The target is an archaeal RdgB/HAM1 family non-canonical purine NTP pyrophosphatase.

Target sequence: MITFVTTNPGKFREVSAKLAPLGVRLRRRDRAYPEVQAERLEDVVRYAAGVVAGQVRGEFLIDDSGLFVDALGGFPGVYSSYAYRTIGPEGVLTLMRGRTDRAARFETVFLLGARGHPPRVFRGACQGTIARRPQGRGGFGFDPIFVPRGHRRTFGEMSLSEKNAISHRARAAEALARHLGGRRG

Starting binder sequence: MTEKELDKKESMKAIEGLVLILDIMKNHYEFIEKEFKESNKEFFAKHSKGYEKLKKRTKELIAELLRRIS

A model of the two together, with the target as the first chain:
């Protein structure tokens, strides 16, 4: 059993649903840890791993995710949670008003760690665009304004199953699952 | 409410949020400085660089919004 340390129930729900058919069980520990400011999500999770390793026995999973908007120079990027809590999807749309370049991506990094062992990092990304208005009530965070490449609907308009078929987080979870399956084979 | 009035209202709300982000970033930078400036100089230098870039980008977005509503 792996402890997923996250204060975000939506992340836990998505990852648990994605991993359950693959035989991977997660327990949630609803605990914050200090978030460092860095340009890359990997740097954020590697710092956090040192803190979390002192707090959790056994294997733990942490993540950092972000929405990177090209026209905004990658903002909000690694501080997407702060941007969500302060300006929200509406604030991002306000910043995007009048811009023709709407390219964006979601990115997730997982870190699997255990005290006394080197951590393992898994990544996933989903390219897309910023919608012109929020659409849908599914998912969480910036989902109502992100349209994944190849689709016409936002993540907010998708069911959990539909999002988990294509999302950045699902791809990172698949990589984690392959690693865990290789350990047993 | 006119389209211009709504845009100004939304822009002011976004400015307030971005200012709060700067405050949050400053508080976290001070925590990292306290914990790591002496004990892990390479880690601190990397995070200090990231902080300065994120701060600059956030201030630029605030300035853009301020110009929009002036």

All structures and outcomes here are computed predictions, not experimental measurements.

Problem: How does Gly17Val, in the binder's first helix, compare with the starting baseline?

Solution: It ranks far lower and is dropped. Gly17 only grazes target Thr86 and Ile87, and with valine the binder cannot be reliably placed. There is probably too little room here for a branched side chain.

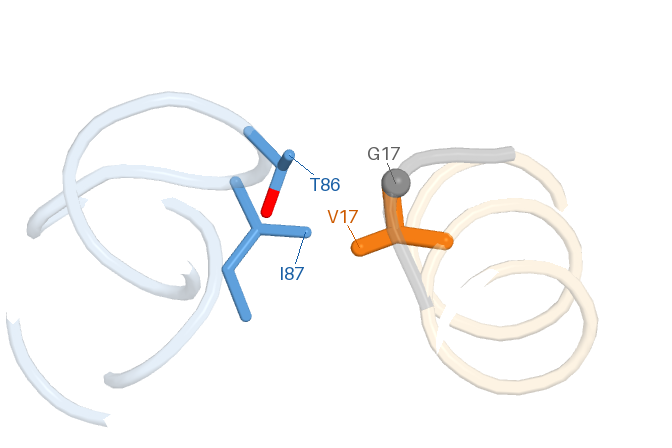
Gly17Val beside target Thr86 and Ile87, with the old residue gray, the new orange and the target's blue. Here and below, any dashes link polar atoms that lie close in one sampled model; the text follows the consensus of the predictions, so the two can differ.

Problem: What does His28Glu do farther along that helix?

Solution: This mutant is expected to be a far stronger binder and becomes the baseline. Histidine packs against target Tyr82 and hydrogen-bonds to it. Glutamate keeps the bond and lies against target Gln37. Its flexible arm and hydrogen-bond-accepting tip may suit this polar spot better than a ring.

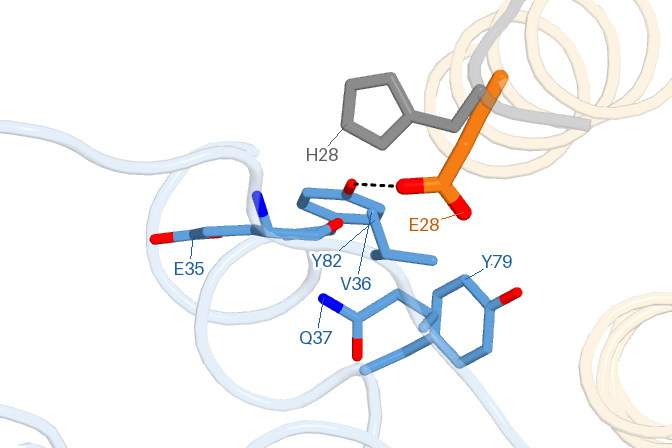
His28Glu with target Val36, Gln37 and Tyr82.

Problem: How does Arg57Ile, in the second helix, fare?

Solution: It ranks about level, so the baseline stays. Arginine touches target Leu72 and Gly73 and hydrogen-bonds to the former's backbone, whereas isoleucine touches only Gly73. That bond seems dispensable.

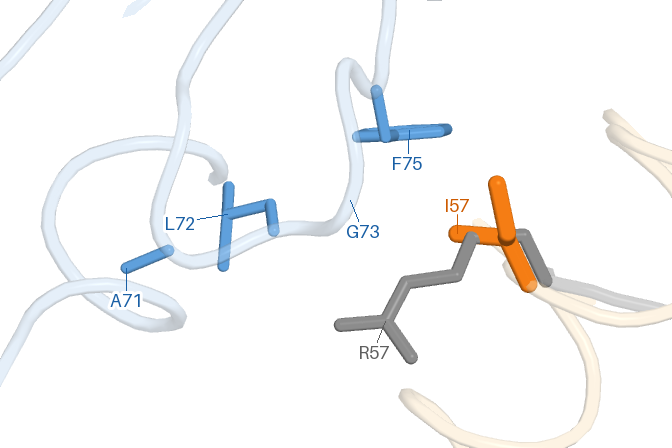
Arg57Ile near target Leu72, Gly73 and Phe75.

Problem: What follows from Leu61Glu, one turn along?

Solution: Predicted binding is far weaker, and leucine is retained. It rests on target Phe75 and Leu95, while glutamate instead forms a salt bridge with target Arg99. Binder Glu64 loses its own bridge to Arg99, and binder Leu18 and Ile21 leave Phe75, although binder Arg57 reaches it. A charge apparently disrupts this hydrophobic cluster.

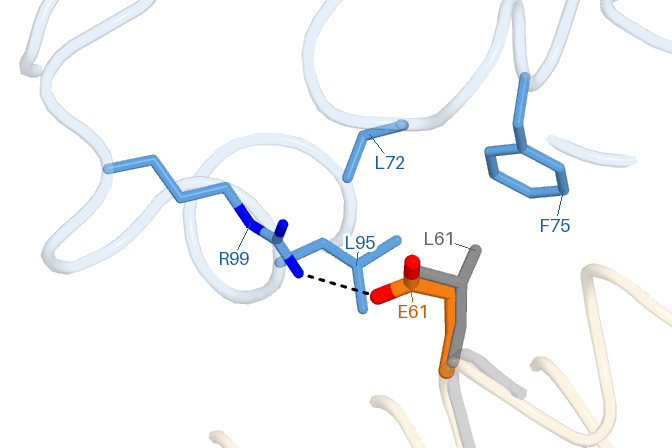
Leu61Glu among target Phe75, Leu95 and Arg99.

Problem: Does Ile21Leu, in the first helix, change the ranking?

Solution: Yes, the mutant ranks higher and is the new baseline. Both residues contact target Phe75 and Thr86, but leucine exchanges target Ala83 for Tyr82. Branching farther from the backbone may fit the same hydrophobic bulk better against the two rings.

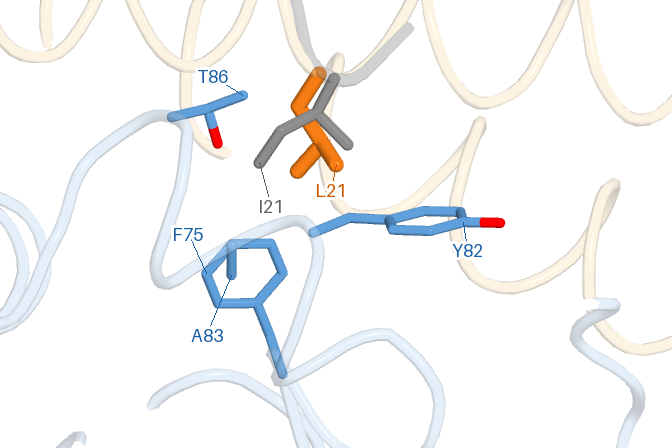
Ile21Leu with target Phe75, Tyr82, Ala83 and Thr86.

Problem: What happens with Ser11Tyr/Leu18Trp/Leu21Arg, all in the first helix?

Solution: The mutant ranks far lower and is discarded. In the baseline, Ser11 brushes target Thr94, Leu18 meets target Phe75 and Ile87, and Leu21 meets target Phe75, Tyr82 and Thr86. The mutant has no dependable modelled position. Crowding and a buried charge are plausible causes, but no single mutation can be blamed.

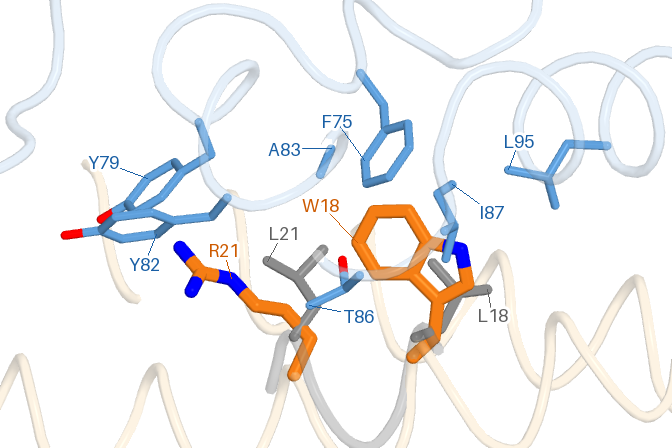
Leu18Trp and Leu21Arg overlaid on the baseline pose, near target Phe75, Tyr82 and Ile87.

Problem: What does Phe36Tyr do late in the first helix?

Solution: Its rank is essentially unchanged, and phenylalanine stays. Either ring lies against target Tyr47. Tyrosine adds a hydrogen bond to it, which may merely replace bonds to water.

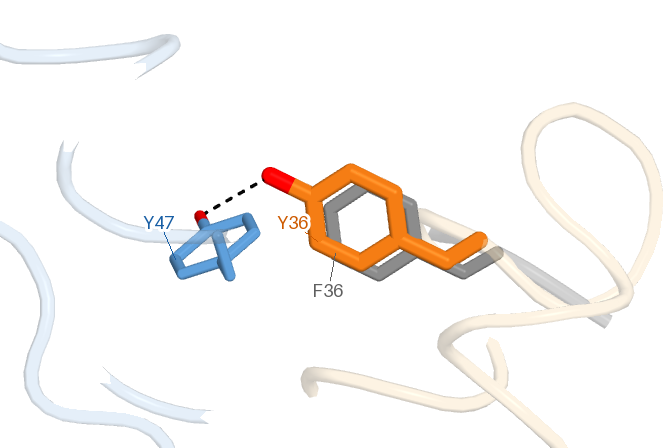
Phe36Tyr beside target Tyr47.

Problem: And Phe36Arg at the same position?

Solution: It also ties with the baseline and is not kept. Arginine gives up the contact with target Tyr47, while binder Phe43 gains target Ala38 and binder Tyr51 makes a backbone hydrogen bond to target Tyr79. These may compensate, or the ring may contribute little.

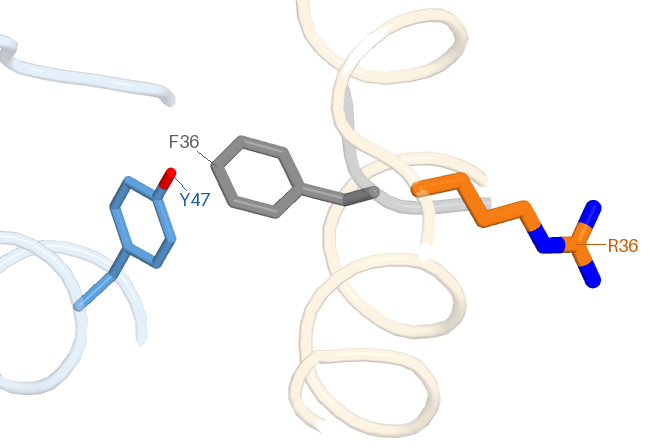
Phe36Arg beside target Tyr47.

Problem: How does Asp7Arg/Ile32His/Arg68Ala, spanning both helices, compare?

Solution: It ranks about the same, leaving the baseline in place. Binder position 7 trades a salt bridge with target Arg97 for a like-charge contact, position 32 still touches target Val36, and position 68 loses its hydrogen bond to the backbone of target Thr94. Among other shifts, binder Ser11 bonds to Arg97, and binder Glu28 leaves target Gln37 as binder His47 settles against it. Gains and losses may cancel.

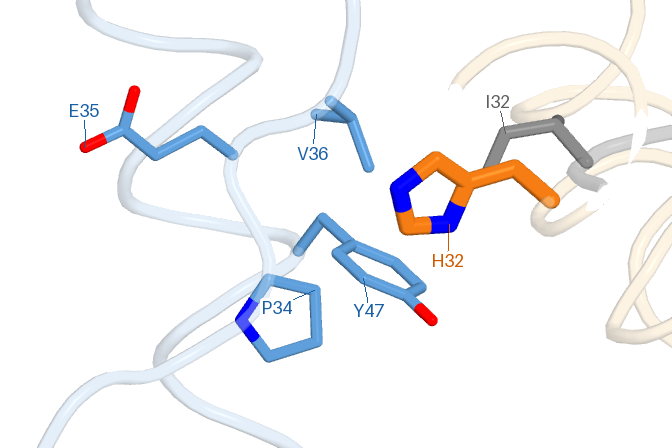
Ile32His near target Pro34, Val36 and Tyr47.

Problem: What comes of Ile24Leu/Leu54Met/Arg68Lys?

Solution: Expected binding is similar, and none is adopted. In the first helix, position 24 stays against target Tyr82. In the second, Met54 adds target Pro76 to leucine's partners, Phe75 and Tyr79, and position 68 moves its hydrogen bond from the backbone of target Thr94 to that of Arg97. These conservative swaps largely preserve the chemistry.

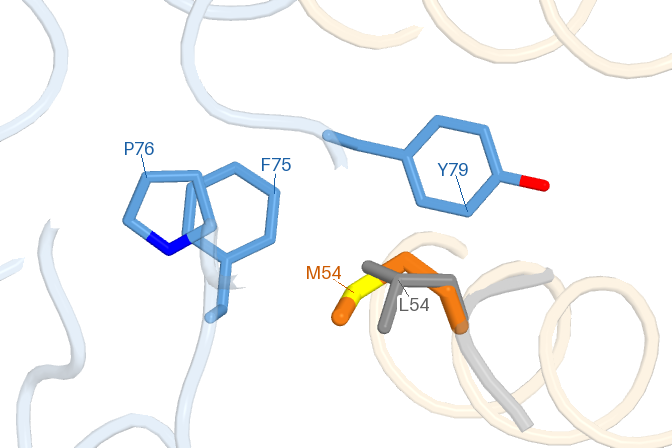
Leu54Met with target Phe75, Pro76 and Tyr79.

Problem: Where does Leu18His/Glu28Val/Lys49Phe rank?

Solution: Far lower, so the baseline holds. Beforehand, Leu18 contacts target Phe75 and Ile87, Glu28 hydrogen-bonds to target Gln37 and Tyr82, and second-helix Lys49 leans on target Glu39. Afterwards, no reliable complex is predicted. Making a hydrophobic site polar and polar sites hydrophobic could all contribute.

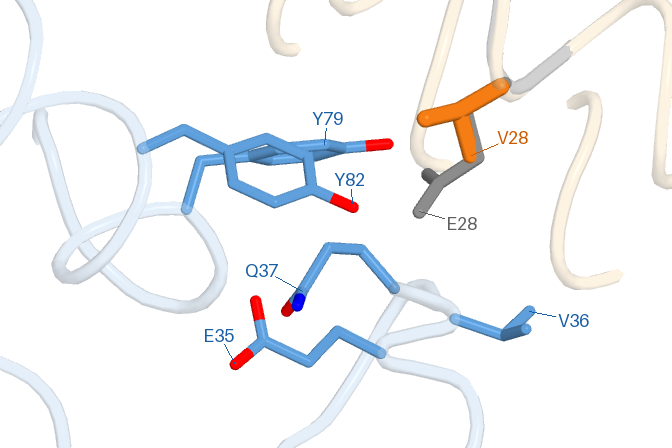
Glu28Val overlaid on the baseline pose, near target Val36, Gln37 and Tyr82.

Problem: What does Arg68Ala do alone, near the binder's end?

Solution: The ranking hardly moves, and arginine remains. Alanine loses the hydrogen bond to target Thr94 but also removes a positive charge near target Arg97, which gains hydrogen bonds from binder Asp7 and Ser11. The effects may offset each other.

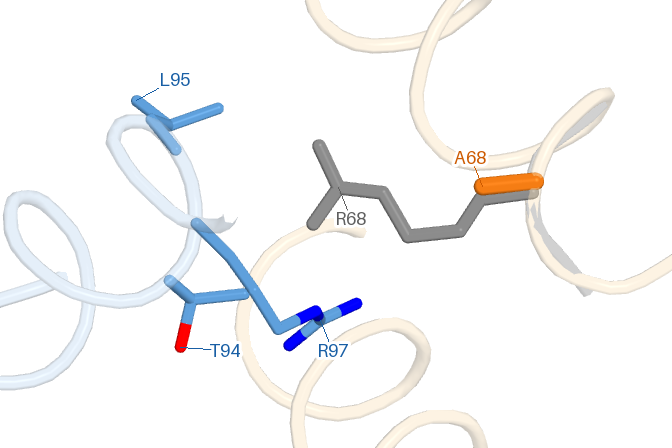
Arg68Ala near target Thr94, Leu95 and Arg97.

Problem: How does Glu10Ser/Glu28Tyr/Phe43Ile fare?

Solution: It is expected to be a weaker binder and is set aside. At binder position 10, a salt bridge to target Arg97 becomes a hydrogen bond. Tyr28 keeps glutamate's bond to target Tyr82 but loses target Val36 and Gln37. In the second helix, Ile43 lacks phenylalanine's contacts with target Val36 and Tyr47. Any of these losses could matter.

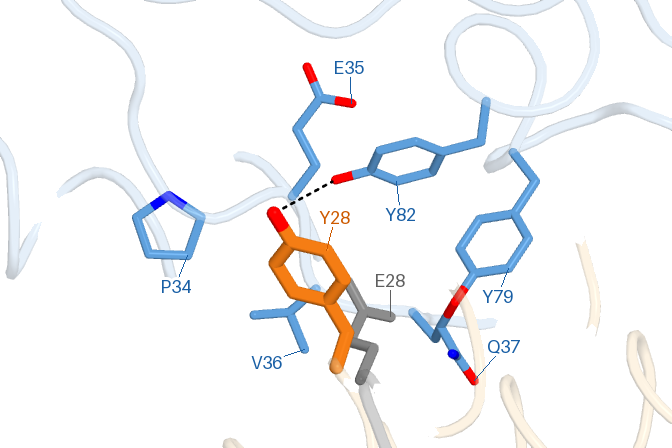
Glu28Tyr with target Val36, Gln37 and Tyr82.

Problem: What is the effect of Asp7Phe/Ile32Ala/Leu54Met?

Solution: The mutant ranks higher, and all three mutations enter the baseline. Phe7 lies against target Arg97 without aspartate's salt bridge, and Met54 again adds target Pro76. Ala32 nearly loses target Val36, which binder Phe31 and Phe36 now reach, perhaps because alanine leaves them room. Credit cannot be divided, particularly as Leu54Met also appears in a mutant that ties.

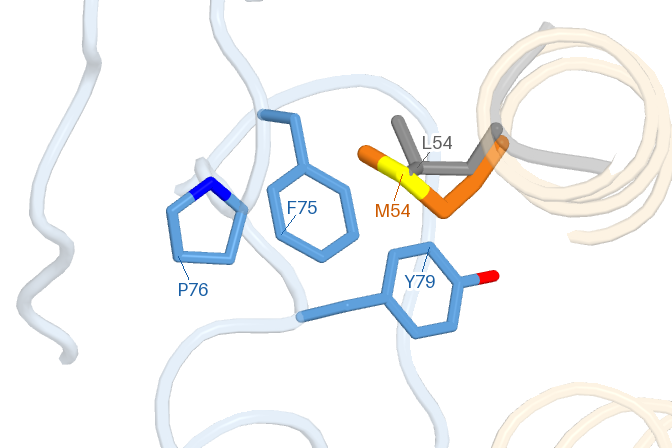
Leu54Met beside target Phe75, Pro76 and Tyr79.

Problem: What about Glu35Thr/Lys59Phe/Ala63Glu, across both binder helices?

Solution: It ranks level with the baseline and is not carried forward. None of these positions has a lasting contact with the target before or after, which probably explains the tie.

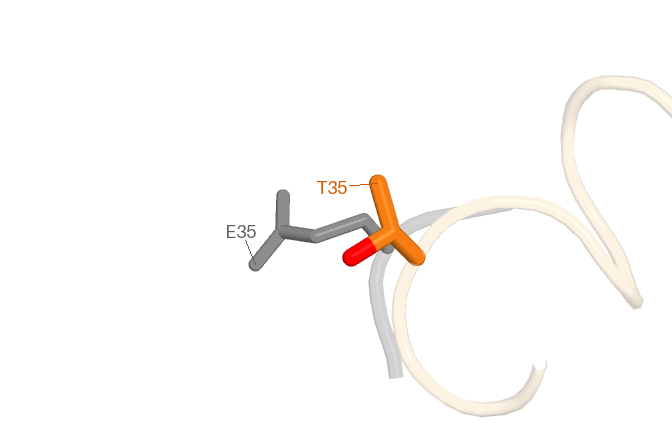
Binder mutation Glu35Thr, with no target residue close enough to draw.

Problem: Does Met25Ile, in the first helix, alter predicted binding?

Solution: Not appreciably, so methionine stays. Both residues touch target Tyr79. Isoleucine adds target Tyr82, and binder Gly50 gains a backbone hydrogen bond to Tyr79. The contacts do not explain why no benefit follows.

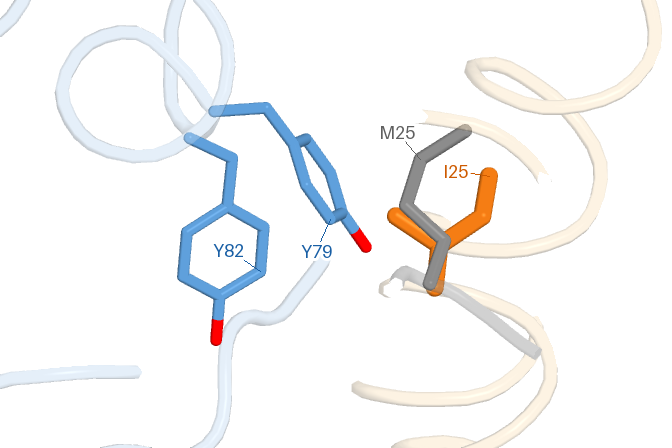
Met25Ile with target Tyr79 and Tyr82.

Problem: How does Ser11Ala, early in the first helix, compare?

Solution: The two rank alike, and serine is kept. Either small residue only skims target Thr94, so the hydroxyl seems unimportant here.

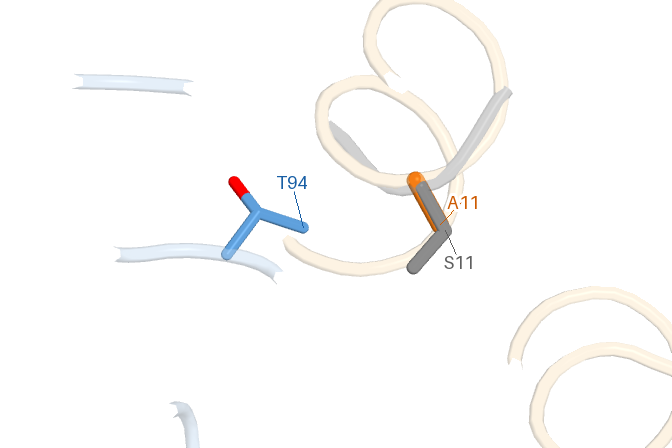
Ser11Ala near target Thr94.

The best design overall carries Asp7Phe/Ile21Leu/His28Glu/Ile32Ala/Leu54Met. It has a confidently modelled interface and is expected to be a far stronger binder than the start.

Final binder sequence: MTEKELFKKESMKAIEGLVLLLDIMKNEYEFAEKEFKESNKEFFAKHSKGYEKMKKRTKELIAELLRRIS

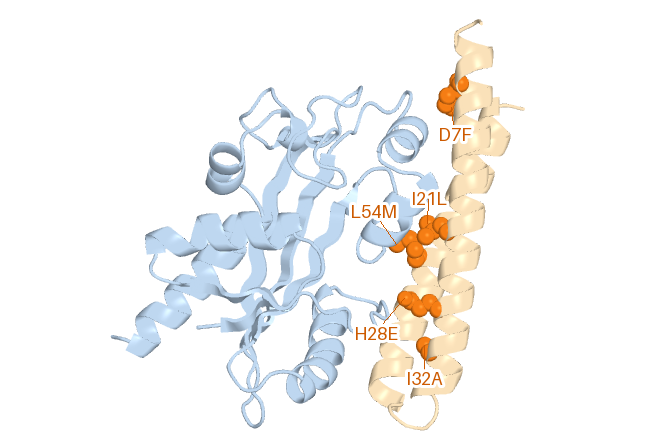
The final complex, with the target pale blue, the binder pale orange and side chains that differ from the start as orange spheres.

The predictions favor a hydrophobic center, with binder leucines at 18, 21 and 61 gathered around target Phe75 and reaching Tyr82, Ile87 and Leu95. Beside it, they favor glutamate at binder position 28, hydrogen-bonding to target Tyr82 and the Gln37 backbone. Binder Phe7, Ala32 and Met54 are favored as a set. Binder Phe31, Phe36 and Phe43 cover target Val36, although position 36 tolerates substitution in an earlier baseline.

The predictions argue against bulk at binder position 17, where glycine fits, and against a negative charge at 61. Combined mutants also caution against large or polar residues at 18 and 21. Changes at 25, 57, 68 or away from the interface make little difference, and an added hydrogen bond or salt bridge does not by itself bring stronger predicted binding.